Side-chain swaps in a minibinder against lipoprotein LpqN

The target was the Micrococcales lipoprotein LpqN, or possibly one domain of it: MTTVQFPSQDFPAPPALAFECPEGWRPLTNVATQLAVGKEVPEGQFRPNVIAVVTRVRSTYSLDDAIREVTEALTPLDGYAEVGRETTEVDGRTMFRIEVTFSDPHGATMAQAIRLFVLDRGPVRDLVQLTGSCLAPQVESTWPEIRAIQASLRITDGEA

The starting design was a 68-residue minibinder: NRYHLILVPVANKDDGGDDDNIILVFRIFDDDDDDDDDDVKYLIKTSDGEEMIMTMEEAKEYLKKAMQ

The site spanned a target sheet carrying I51, V53, Q112 and Q129, a helical stretch from E69 to L74, and the surrounding loops. The binder's first strand lay against both sheet and helix, its second ran from target V31 to A73, and its helix reached target P105 and H106. All effects on binding described here, like the structures, came from a structure prediction model and were not measured in a laboratory. Each variant was made from the best design so far, called the template, and swaps always refer to binder residues.

1. The first variant was H4->Y/L5->V/V10->M. H4 had hydrogen-bonded to target E69 and Q129, L5 had rested on target I51 and T131, and V10 had grazed target F46. For these swaps, the model expected binding to fall steeply. No reliable pose emerged, so the loss could not be traced to any one swap.

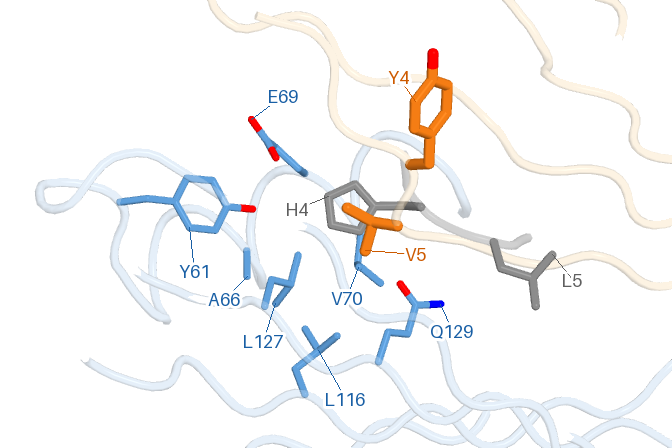
H4->Y/L5->V laid onto the template's pose near target E69, V70 and Q129, with old side chains gray, new ones orange and target residues blue. Only one of the repeated predictions is pictured each time, with dashes for its possible hydrogen bonds; a bond that most other predictions lack is treated as absent in the text.

2. I22->F enlarged a side chain lying against target L28 and V31. In its presence, predicted binding appeared unaffected. The ring met the same two residues, suggesting that this hydrophobic patch accepted extra bulk without rewarding it.

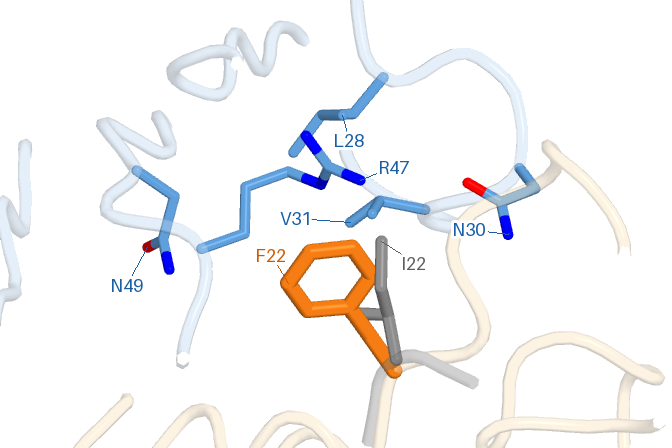
I22->F beside target L28, V31 and N49.

3. In R2->V/L24->F/L63->I, the old residues had supplied a salt bridge to target E69 and packing against target V31 and P105, respectively. Given these swaps, computed binding dropped sharply. The binder could not be placed with confidence, leaving both lost charge and added bulk as possible causes.

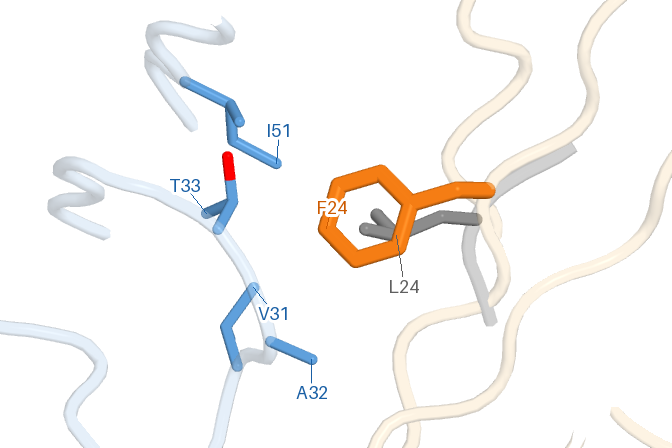
L24->F beside target V31, T33 and I51.

4. P9->A/K13->D/I22->L replaced a strand proline that brushed target F46, a loop lysine without a steady partner, and the isoleucine on target L28 and V31. In the model, this variant seemed to bind more strongly than the template, and it took over that role. The pose shifted: binder L22 also reached target N49, binder I6 met target V70, and binder H4 took over target V57 and Y61 from binder R2, which also lost its salt bridge. Proline suits strands poorly, so its removal may have let the strand settle, although no swap was tested alone.

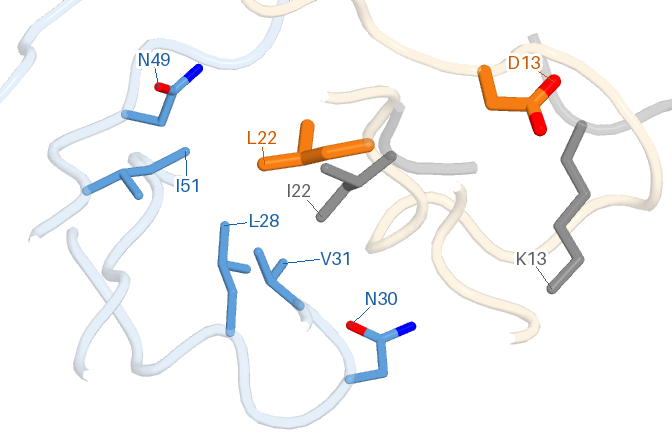
I22->L/K13->D, with target L28, V31 and N49.

5. Next came A9->R/M56->V/K60->Q. A9 had lightly touched target F102 and Q112, M56 had covered target P76, and K60 had paired with target D78. Versus the template, the variant was predicted to bind worse. Binder R9 formed a salt bridge with target D104, but both helix contacts vanished, and in a shifted pose binder H4 and I6 gave up their recent gains. These losses probably outweighed the new bridge.

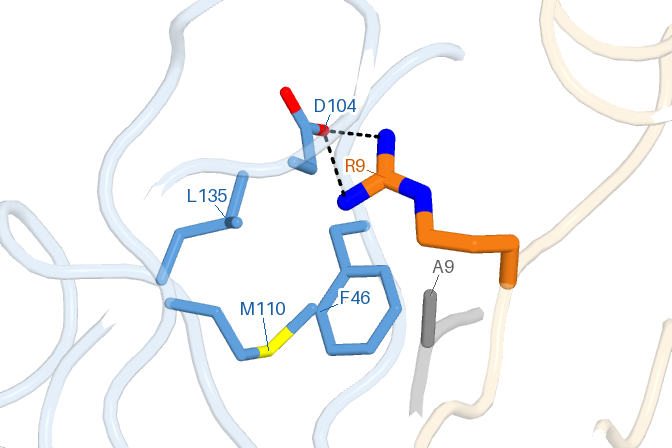
A9->R near target F46, D104 and M110, with the old binder laid onto the new pose.

6. V8->A/L24->D/D31->G altered residues that had packed against target L77 and V31 and bridged to target R58, respectively. The model expected a large fall in binding and found no dependable pose. Placing a carboxylate beside a hydrophobic valine may have been costly, as may trimming the other two side chains.

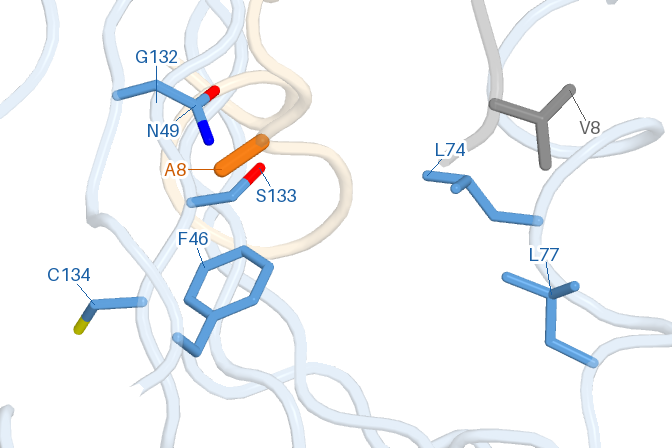
V8->A laid onto the template's pose near target N49, L74 and L77.

7. N12->Q lengthened a residue that had rested on target F46 and R47 and hydrogen-bonded to the latter's backbone. With this swap, modelled binding appeared enhanced, and the variant became the template. Q12 bonded to the backbones of both target Q45 and R47, and binder V8 gained target A73, although some contacts lapsed, including a salt bridge from binder D19 to target R47. The extra methylene probably let the amide reach a second backbone partner.

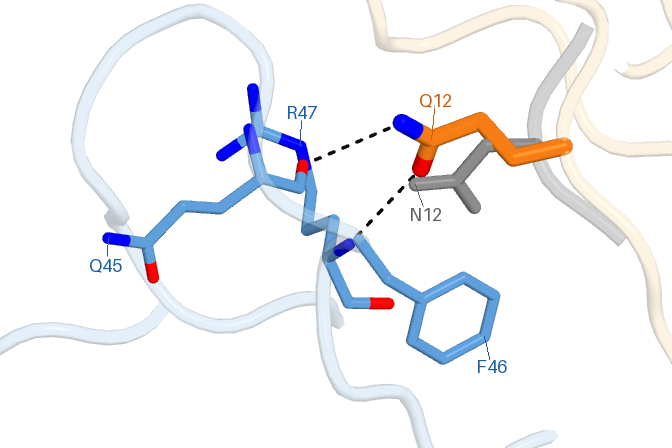
N12->Q beside target Q45, F46 and R47.

8. K64->R changed a helix residue that lay against target P105 and shared a backbone hydrogen bond with target H106. Predicted binding stayed level. Arginine kept both contacts, presumably because neither depended on the tip of the side chain.

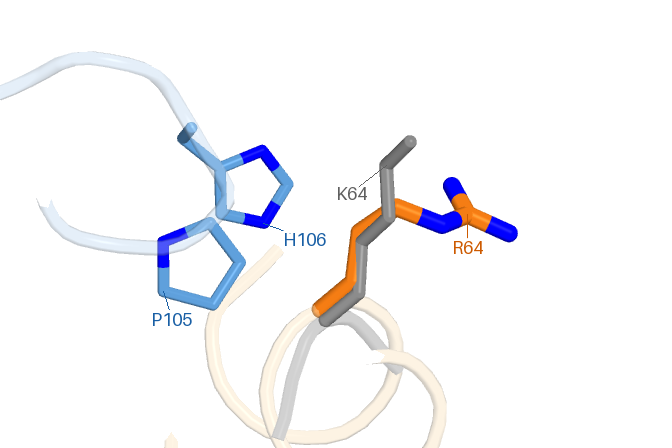
K64->R beside target P105 and H106.

9. N1->S/D34->P/K64->R combined the same swap beside target P105 with two at loop positions lacking stable target contacts. The variant seemed, by prediction, to bind about as strongly as the template. S1 and P34 found no partners, and R64 again behaved like lysine.

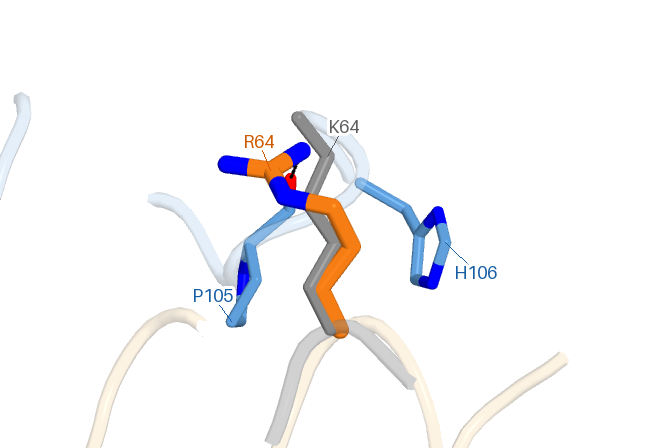
K64->R with target P105 and H106.

10. In D18->S/M56->F/Q68->E, D18 had no regular partner, M56 had lain on target P76, and Q68 had skimmed target H106. Versus the template, the variant bound about equally well in the model. F56 stayed on the proline, suggesting that either large hydrophobic side chain could cover it, and binder K64 added packing against target H106 without evident benefit.

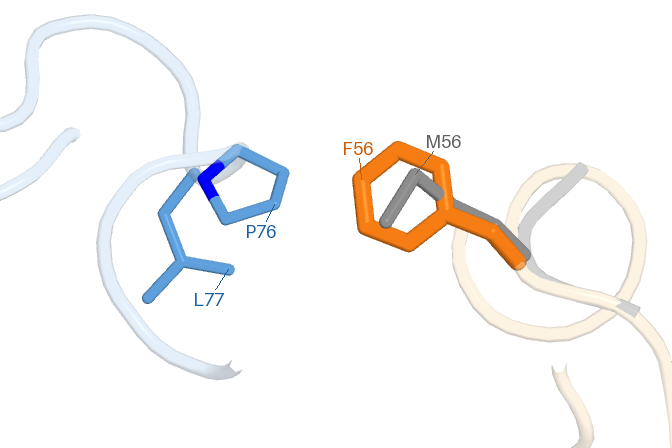
M56->F beside target P76 and L77.

11. Q12->R/D19->H/M67->F replaced the glutamine bonded to target Q45 and R47, an aspartate just touching target R47, and a methionine on target D104 and P105. The model expected binding to fall. R12 bonded instead to the backbone of target G44, F67 moved to target H106, and H19 made no lasting contact. Losing the glutamine's paired bonds plausibly contributed, though the other swaps may have too.

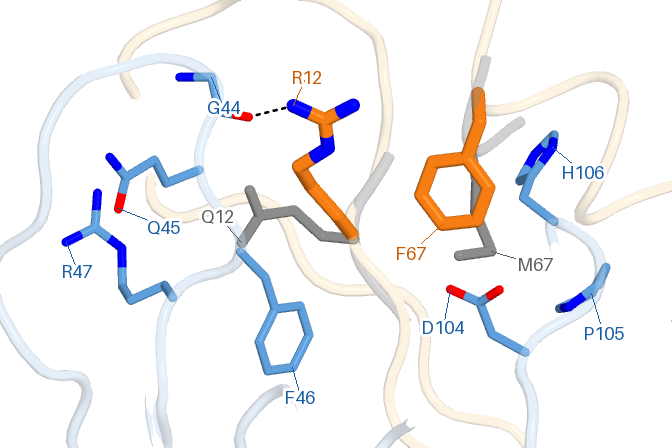
Q12->R/M67->F with target G44 to R47 and D104 to H106.

12. D18->S, at a position with no steady hold on the target, was then tried alone. In its presence, computed binding appeared unchanged. Serine only grazed target E43, consistent with a peripheral role.

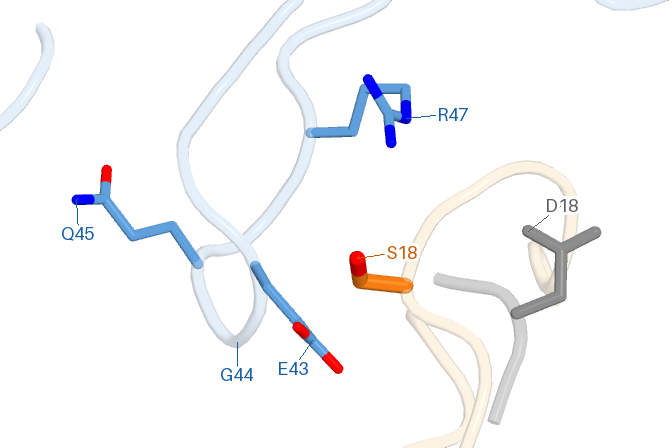
D18->S near target E43 and R47, with the old binder laid onto the new pose.

13. D18->S/D33->V/K64->R removed two loop charges that had not engaged the target and exchanged the lysine at target P105 and H106. Given these swaps, expected binding stayed level. The contacts were unchanged, so the two charges seemed dispensable.

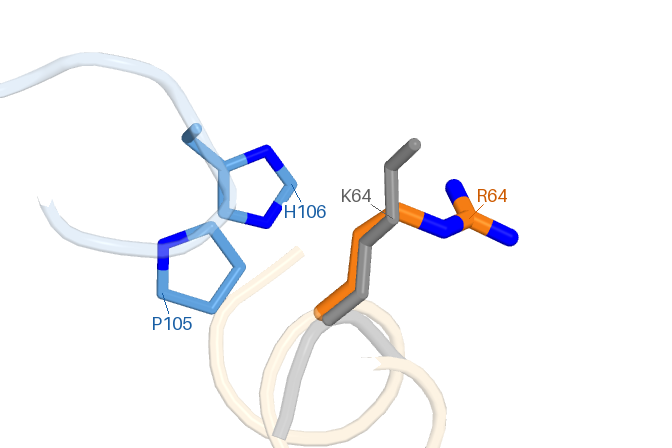
K64->R next to target P105 and H106.

14. Q12->I/D19->Y/F29->N changed the two residues near target R47 and a phenylalanine lying across target E69 and A73. This variant seemed to bind far less strongly than the template in the prediction. The pose moved, I12 touched target R47 and N49 without hydrogen bonds, N29 kept only target E69, and Y19 had no steady partner. Losing an amide at the target loop and a ring on the target helix may both have mattered.

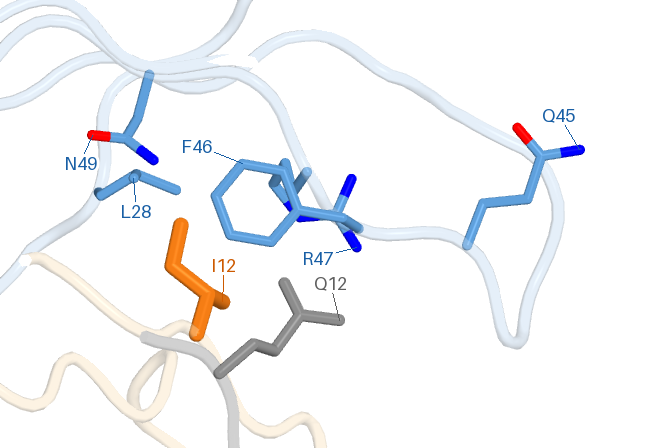
Q12->I beside target Q45, F46, R47 and N49.

15. I6->M replaced the residue resting on target V70. Against the template, it was predicted to bind about equally well. Methionine also reached target E69, and binder L5 gained a backbone hydrogen bond with target T55; the contacts did not explain why these additions brought no advantage.

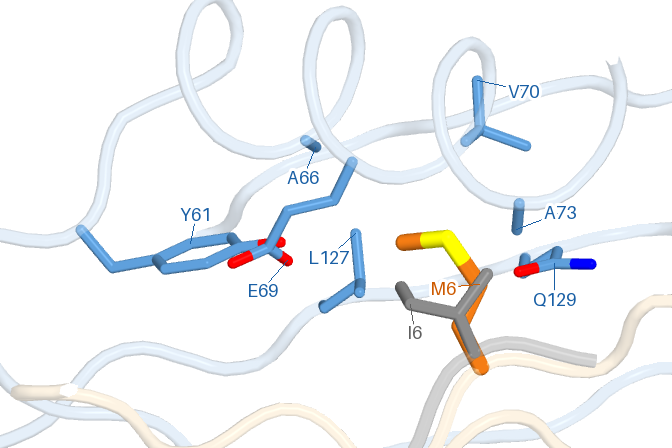
I6->M beside target E69, V70 and A73.

16. N21->D put a charge at a loop position with no consistent target contact. The model expected binding to hold. Aspartate merely brushed target N30, probably too lightly to matter.

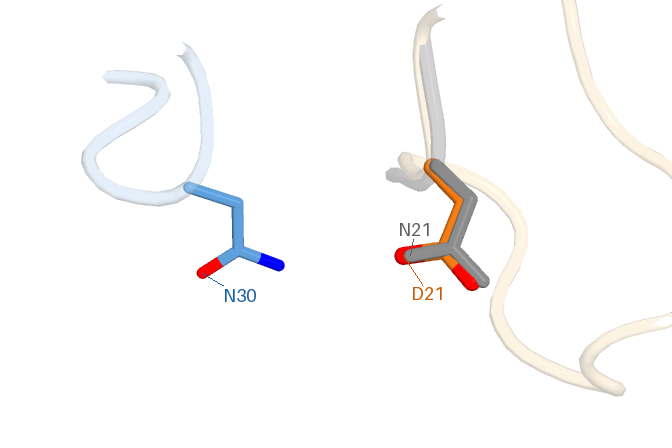
N21->D beside target N30.

17. In H4->N/V8->N/F29->Q, H4 had nestled among target T55, V57, Y61 and E69, V8 against target A73 and L77, and F29 against target E69 and A73. With these swaps, predicted binding appeared greatly diminished. In a shifted pose, N4 and Q29 touched only target E69, while N8 hydrogen-bonded to target N49 and S133. The new polar contacts apparently could not replace the packing that the three old residues had supplied together.

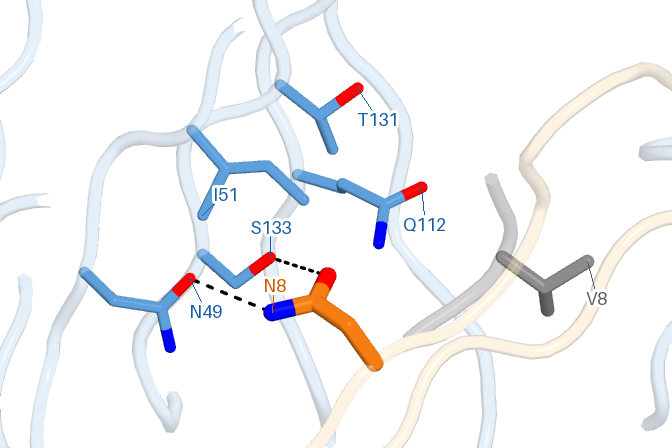
V8->N near target N49, Q112 and S133, with the old binder laid onto the new pose.

The best design was variant 7, which carried P9->A/N12->Q/K13->D/I22->L and was predicted to bind far better than the start: NRYHLILVAVAQDDDGGDDDNLILVFRIFDDDDDDDDDDVKYLIKTSDGEEMIMTMEEAKEYLKKAMQ

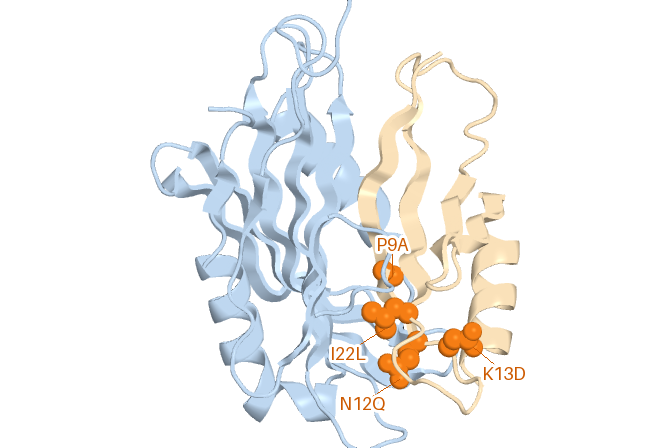
The final complex, with the target pale blue, the binder pale orange and side chains that differ from the start as orange spheres.

Overall, the predictions favored a first strand held by backbone hydrogen bonds from binder L7 and V8 to target Q129 and Q112, with histidine at position 4 to pack and hydrogen-bond, and nonpolar side chains from 6 to 10. The clearest single preference was glutamine at 12, which reached the backbone of target Q45 and R47. Alanine at 9, aspartate at 13 and leucine at 22 were favored only as a group.

The preferred design also set binder F26 on target V53, F29 on the target helix, and M56 and M67 on target P76 and P105. Binder D20 and D31 met target arginines, while binder R27 and K60 met target E72 and D78, though none of these contacts was tested in isolation. Positions 6, 22 and 56 tolerated another large hydrophobic residue, 64 accepted arginine, and several free loop positions changed with little effect. The predictions disfavored combinations that replaced Q12, put small or polar residues at packing positions 8, 24 and 29, exchanged H4, or removed the salt bridges at 31 and 60.